# Changing a nanobody at its interface with UPF0310 protein SNE_A15580

The starting design is a 118-residue nanobody modelled against the bacterial UPF0310 protein SNE_A15580. All structures and binding effects described here come from computation, not from measurement.

Target sequence: MRYWLGVVSKEHVQKGMEGGFAQVCHGKKGPLMKMVTGDGFVYYSPRVSLFGKDLCKCFTAIGTIKTGKVYQVEMTPDFHPYRIDIDYFPSQDVPIADLMDQLELTQHKSWGMQLRRGLIEICPEDFSTISKAMQL

Starting design: EVQLVESGGGLVQPGGSLRLSCAASDYIFRDFAIGWYRQAPGKGREFVAAIYPDGSTKYADSVKGRFTISRDNSKNTVYLQMNSLRAEDTAVYYCAADTESDTEPLYWGQGTQVTVSS

In silico complex, binder last:
């Protein structure tokens, strides 16, 4: 079982939660192809919206990969992103600052640089820590 | 090494048009959203427009219907077509590269001056 951290704006997280899906890295297929049914999935949002000034810096959604099936949709005639379906848990947003001393992810000097990948794998212990914080 | 290069600024009369260009390195053009900010004298830097690698766009309310952002994948270039220019559009325009995975744009151009004056 693997655990995934997707990094998108809160605005995009909200759309994914409403639709029951995840879309990362501007809709690319490759990042999603590694995920399988039952894998853990959590979103982190640095900002409320891309190119916006309002910071978020929270974990903003959490769940599990539902089917593991990557599929393509047409959002506009010129934009056909790839998605994967998520069973989202009811959760509360948690500032990453509240977990800074508890996560292995945040112990690395360059952890902010790691997040710029848009999707990274995290250890089971970090997923458990984040999950507990978000469901309390 | 220079990652973003703006061009196309200049002096234009009210009601006129101007087209700005932002040439990006290959990896920036491929993986980053590219947009424009502007800074008028005595004001902070404000968002103008952005285009994502997927072609989707975002505009500030103050420029909607007058400005159009576009991208040319063959030239790794983003364009800002500015129509119906007004005096309040006078500013230094900066190209910026941004990703949802950070708290602010990562790369900035040097800026190009746009002056709208009769």

Numbering runs sequentially along each chain and follows no antibody scheme. The binder uses its variable loops, CDR1, CDR2 and CDR3, along with part of its framework. Binder A33, Y37, F47, A50 and D98 gather around target F51, a loop residue, while binder Y52 lies against the neighboring target L50. CDR3 runs past target R47 and reaches target V7, V8, S9, H12 and R116. Elsewhere, binder D31 pairs with target K28, and binder D54 touches target F79.

## T99K

This change puts lysine in place of a CDR3 threonine whose backbone hydrogen-bonds to target R47. Predicted binding is improved, and T99K is carried forward. The backbone bond survives, and binder Y37 gains a hydrogen bond to the backbone of target F51. The lysine adds no contact itself, so the benefit may be indirect.

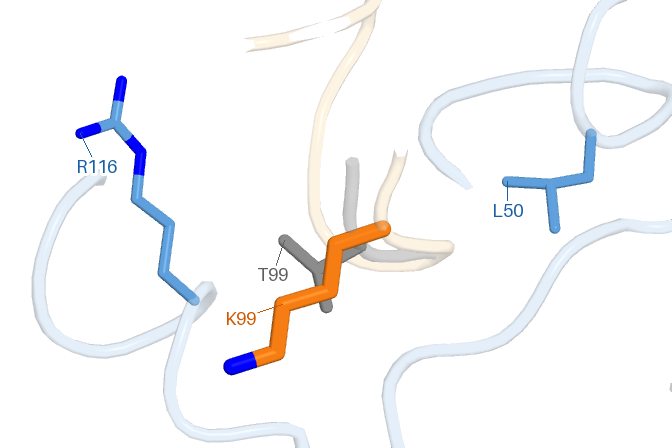
T99K near target L50 and R116, with the old side chain in gray, the new one in orange and target residues in blue. Here and below, any dashes link polar atoms that lie close in one sampled model; a bond that most other predictions lack is treated as absent in the text.

## A50L

Binder A50 in CDR2, which rests against target F51, becomes leucine. The calculation strongly disfavors this variant, and alanine stays. No reliable bound arrangement emerges, plausibly because the larger side chain takes up room that the target's phenyl ring needs.

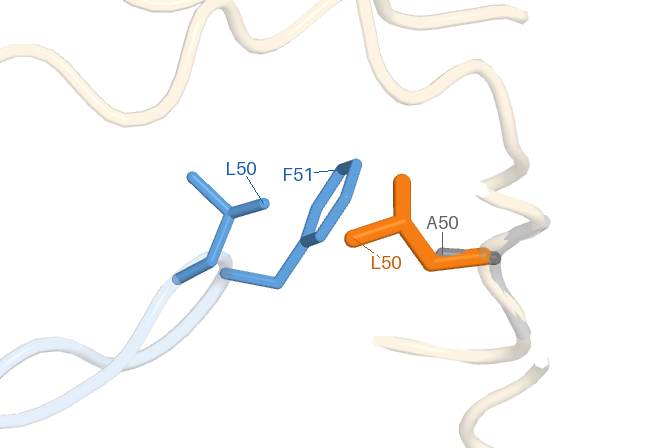
A50L laid onto the earlier design's pose, beside target L50 and F51.

## D98A+K99S

Binder D98 forms a salt bridge with target R47, touches target L50 and F51, and hydrogen-bonds to the F51 backbone. It becomes alanine, while binder K99, whose backbone bonds to R47, becomes serine. Predicted binding is sharply reduced, and neither change is kept. The binder cannot be placed with confidence. Losing the carboxylate is a likely cause, although the serine may contribute.

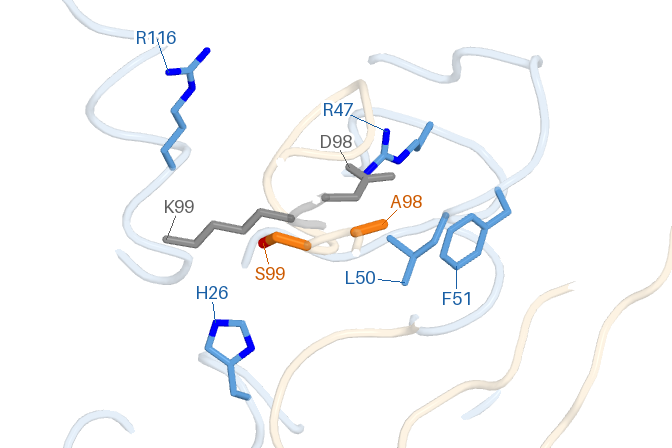
D98A+K99S with target H26, R47, L50, F51 and R116.

## S101E

In CDR3, S101 touches target V7 and R116 and hydrogen-bonds to the R116 backbone. Replacing it with glutamate is predicted to boost binding, giving a new best design so far. E101 still touches both residues and also reaches target G118, though the serine's hydrogen bond is gone. Binder K99 trades its bond to target R47 for contact with target H26, which binder P53 no longer touches. A longer, acidic side chain probably suits this spot beside an arginine, even without a modelled salt bridge.

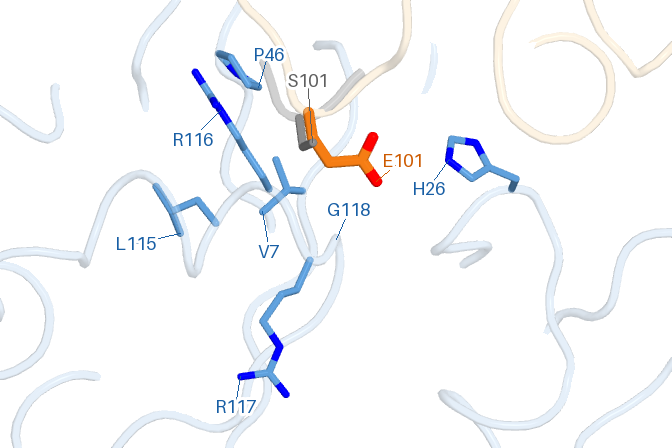
S101E among target V7, H26, R116 and G118.

## D98E+D102Q

Binder D98, the partner of target R47, L50 and F51, is lengthened to glutamate. Binder D102, which forms a salt bridge with target R116 and a backbone hydrogen bond to R47, becomes glutamine. The pair ranks far worse and is dropped.

E98 keeps the salt bridge and the F51 contacts but leaves L50. Q102 keeps its backbone bond and meets R116 through packing and a hydrogen bond. Binder E100 also loses a hydrogen bond to target S9. The extra length at 98 may fit poorly, or the charge lost at 102 may matter in this setting; the variant cannot separate the two.

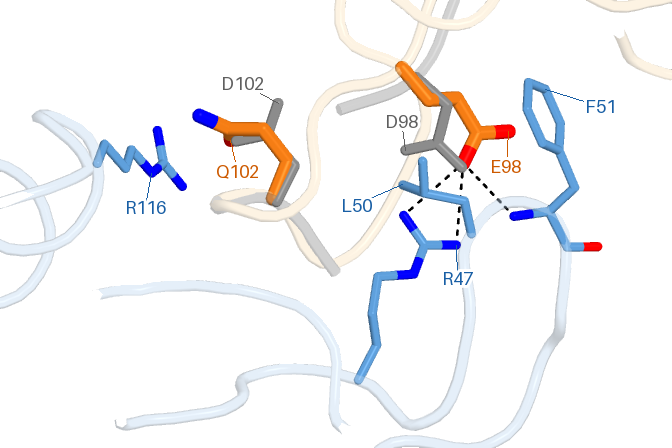
D98E+D102Q with target R47, L50, F51 and R116.

## A33L

Leucine replaces A33, a CDR1 residue in contact with target F51. This is predicted to be highly deleterious, so alanine is retained. The model finds no dependable pose, which suggests that a methyl group fits beside the ring where a branched side chain does not.

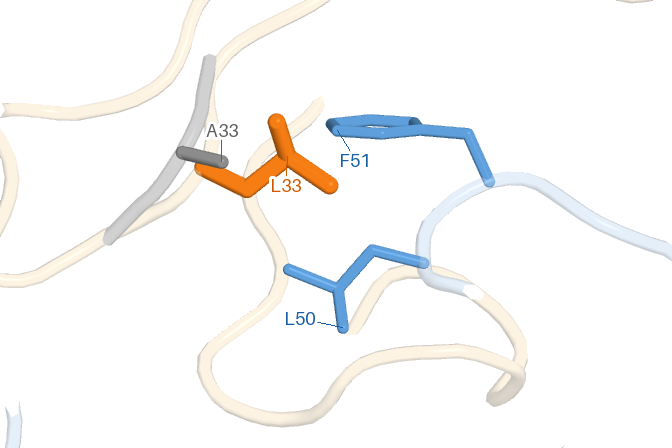
A33L superimposed on the earlier design's pose, near target L50 and F51.

## A50Y

Binder A50, next to target F51, now becomes tyrosine. Predicted binding falls steeply and the change is discarded, with the complex too uncertain to read contacts from. Aromatic rings can stack well, but they need space. As with leucine here, crowding is the likely problem.

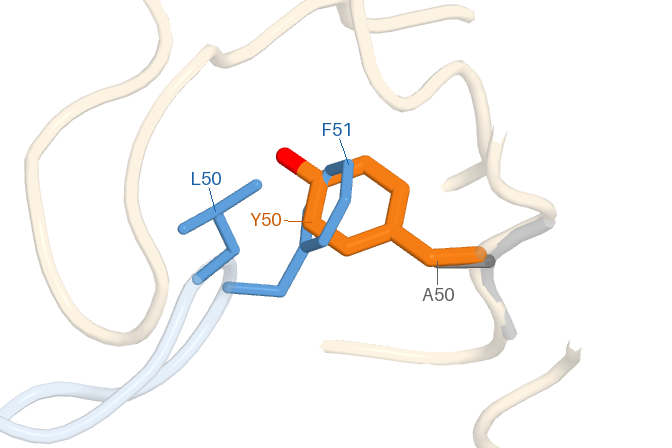
A50Y placed on the earlier design's pose, with target L50 and F51.

## P53L+E100D

P53 in CDR2, which only grazes target F79, becomes leucine. E100 in CDR3 is shortened to aspartate; the glutamate touches target V8, H12 and L50 and hydrogen-bonds to target S9 and H12. The calculation favors the pair, and both changes join the best design so far.

L53 now sits against F79, while D100 keeps the hydrogen bonds and gives up the L50 contact. Binder Y52 also gains contact with target E11 and H12, including a hydrogen bond to E11. Better hydrophobic packing on F79 is a plausible explanation, but neither change can be credited alone.

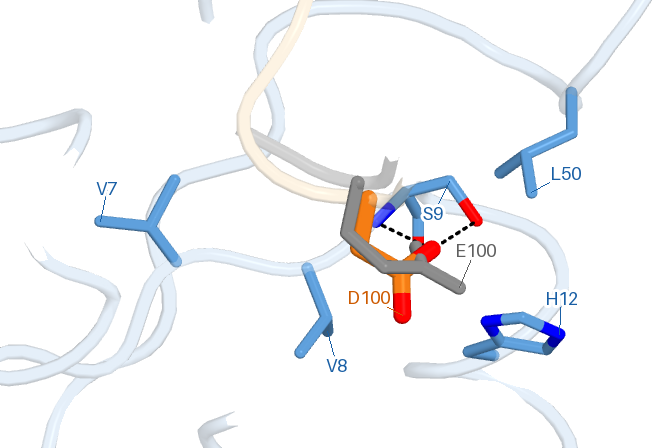
E100D with target V7, V8, S9, H12 and L50.

## K58V+K99T

Valine replaces K58 in CDR2, which hydrogen-bonds to target S49 and the backbone of target L50. Binder K99, now touching target H26 and again bonded through its backbone to target R47, reverts to threonine. The variant is predicted to diminish binding greatly and is set aside. Its placement is unresolved. Valine's side chain cannot donate hydrogen bonds, and the reversion undoes an earlier gain, so both may contribute.

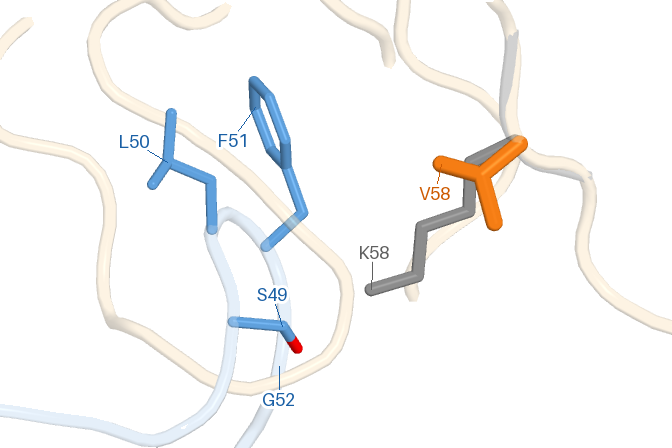
K58V overlaid on the earlier design's pose, beside target S49, L50 and F51.

## D31Y+D98W

Two binder aspartates become aromatic residues. D31 in CDR1 touches target H26 and forms a salt bridge with target K28, while D98 pairs with target R47 beside F51. Predicted binding is much reduced, and both aspartates stay. No trustworthy pose is found, perhaps because the changes remove charge pairing while adding considerable bulk.

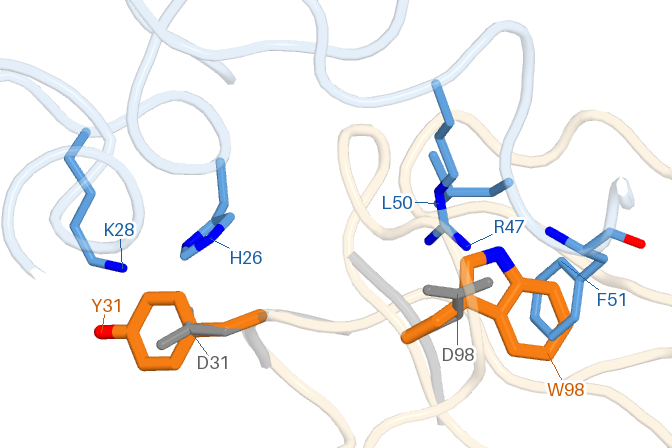
D31Y+D98W laid onto the earlier design's pose, with target H26, K28, R47 and F51.

## A50L+P105Q

Leucine at binder position 50, where alanine meets target F51, is combined with glutamine in place of P105, a CDR3 residue that lightly brushes target R47. The combination ranks far worse and is not kept. It yields no convincing complex. A50L alone behaved the same way, so little can be learned about P105Q.

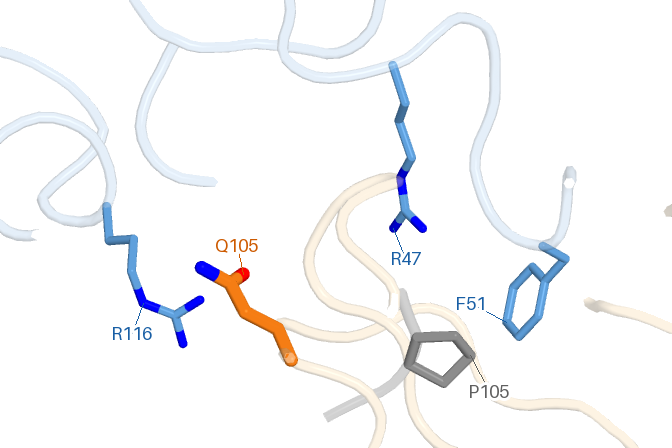
P105Q on the earlier design's pose, near target R47, F51 and R116.

## Y52R+K99M

Binder Y52 lies against target E11, H12 and L50, with hydrogen bonds to E11 and the L50 backbone. It becomes arginine, and binder K99, which contacts target H26 and R47, becomes methionine. The pair is strongly disfavored by the calculation and is dropped. Arginine might be expected to pair with E11, but there is no reliable structure in which to check, and the cause of the loss remains open.

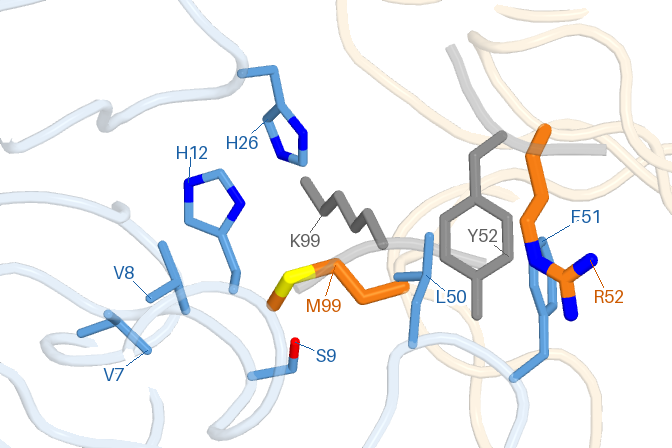
Y52R+K99M with target H12, H26, L50 and F51.

## L53I+E101K

Binder L53, on target F79, becomes isoleucine. Binder E101, which touches target V7, R116 and G118 and by now hydrogen-bonds to target H26, becomes lysine. Together they are predicted to be very deleterious, and neither is retained.

I53 still touches F79. K101 touches R116 and bonds to its backbone but loses V7, G118 and H26. Contact between binder D31 and H26 also disappears, as does a salt bridge from binder D54 to target K15. A positive charge near target R116 and R117 is the likelier culprit, though it is not tested alone.

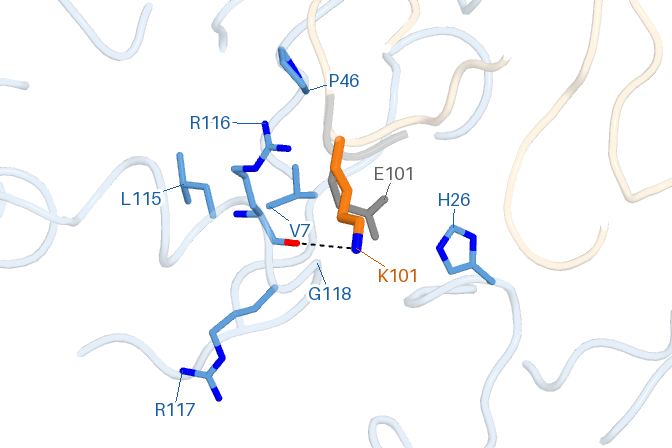
E101K among target V7, H26, R116, R117 and G118.

## K58Y+D98Y

Tyrosine replaces both binder K58, which bonds to target S49 and L50, and binder D98, which engages target R47, L50 and F51. Predicted binding drops heavily, leaving the best design so far as it is. The calculation settles on no clear arrangement. Both original residues make polar contacts with the same target loop, and bulky rings probably cannot reproduce them.

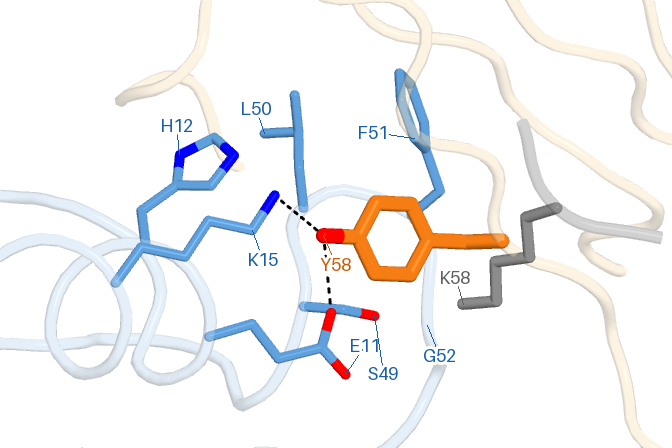
K58Y with target E11, S49, L50 and F51.

## D98F+T103F

Phenylalanine takes the place of binder D98, the salt-bridge partner of target R47, and of binder T103, which touches target L55 and bonds to R47 through its backbone. This variant ranks much worse and is discarded, with no credible pose to inspect. Every variant that replaces D98 fares badly, which points to the aspartate, although each also carries a second change.

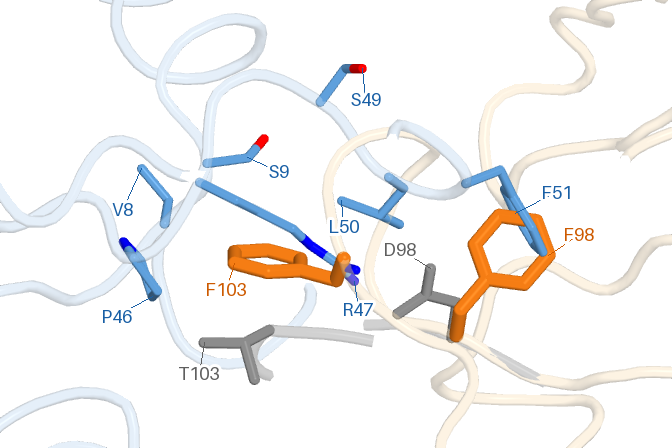
D98F+T103F superimposed on the earlier design's pose, with target P46, R47, L50 and F51.

## E101D

Binder E101, in contact with target V7, H26, R116 and G118, is shortened by one methylene group. The change is predicted to diminish binding substantially, so glutamate stays. D101 keeps V7 and R116 but loses G118 and the hydrogen bond to H26. Binder Y52 loses target E11 and H12, while binder D100 gains target L50. Since the charge is the same, reach appears to matter at this position.

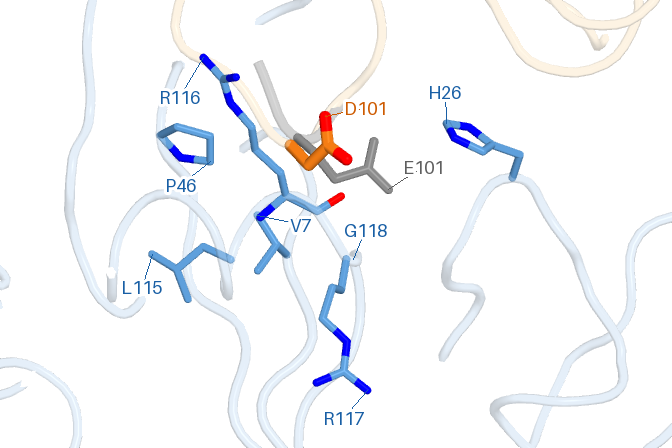
E101D beside target V7, H26, R116 and G118.

## Y52L+D102L

Leucine replaces binder Y52, which contacts target E11, H12 and L50, and binder D102, whose contact at this stage is a backbone hydrogen bond to target R47. Predicted binding is improved, and both changes are kept.

L52 touches only target L50, while L102 preserves the backbone bond and lies against target R116. Binder K58 gains a salt bridge with E11 and loses its bond to target S49. Binder D31 takes over from E101 in hydrogen-bonding to target H26, and binder D98 loses contact with L50. The gain may come from nonpolar packing, including along the arginine's hydrocarbon stem, or from the rearranged polar contacts. Neither leucine is tested alone.

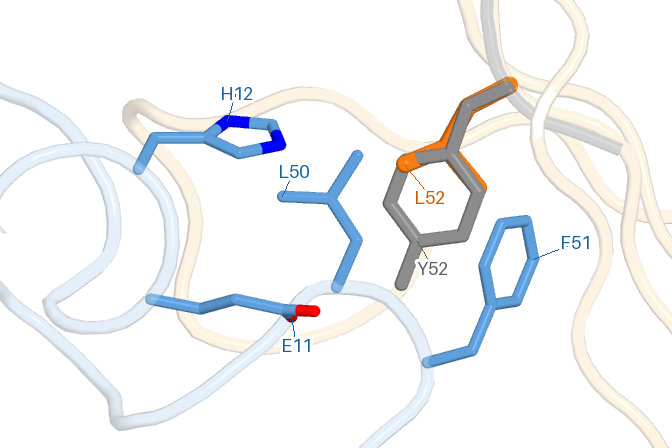
Y52L with target E11, H12, L50 and F51.

## The final design: Y52L+P53L+T99K+E100D+S101E+D102L

This design is the best overall. It ranks far better than the start, and its interface is predicted with confidence.

Final sequence: EVQLVESGGGLVQPGGSLRLSCAASDYIFRDFAIGWYRQAPGKGREFVAAILLDGSTKYADSVKGRFTISRDNSKNTVYLQMNSLRAEDTAVYYCAADKDELTEPLYWGQGTQVTVSS

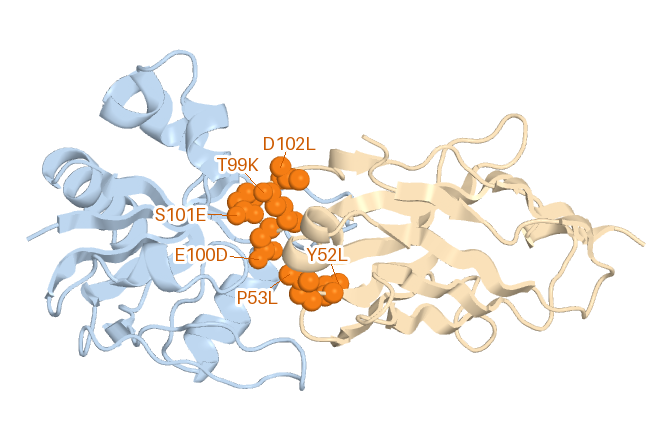
The whole final complex, with the target in pale blue, the binder in pale orange and side chains that differ from the start as orange spheres.

## What this target wants from a binder

The predictions favor a close-fitting pocket for target F51, with aromatic residues at binder positions 37 and 47 and alanines at 33 and 50. They also favor keeping binder D98 paired with target R47, and binder K58 bonded to the backbone of target L50, although that evidence comes from paired changes.

Along CDR3, the calculation prefers lysine to threonine at 99. At 101 it favors glutamate, long enough to reach target G118, over serine or aspartate. The best design also has aspartate at 100 bonding to target S9 and H12, and aspartate at 31 pairing with target K28. Leucines at 52, 53 and 102, each favored as part of a pair, cover target L50, F79 and R116 respectively.

The predictions argue most directly against enlarging the alanines beside target F51 or shortening binder E101. With less certainty about the individual changes, they also argue against replacing binder D98 or K58, or placing a positive charge at 101.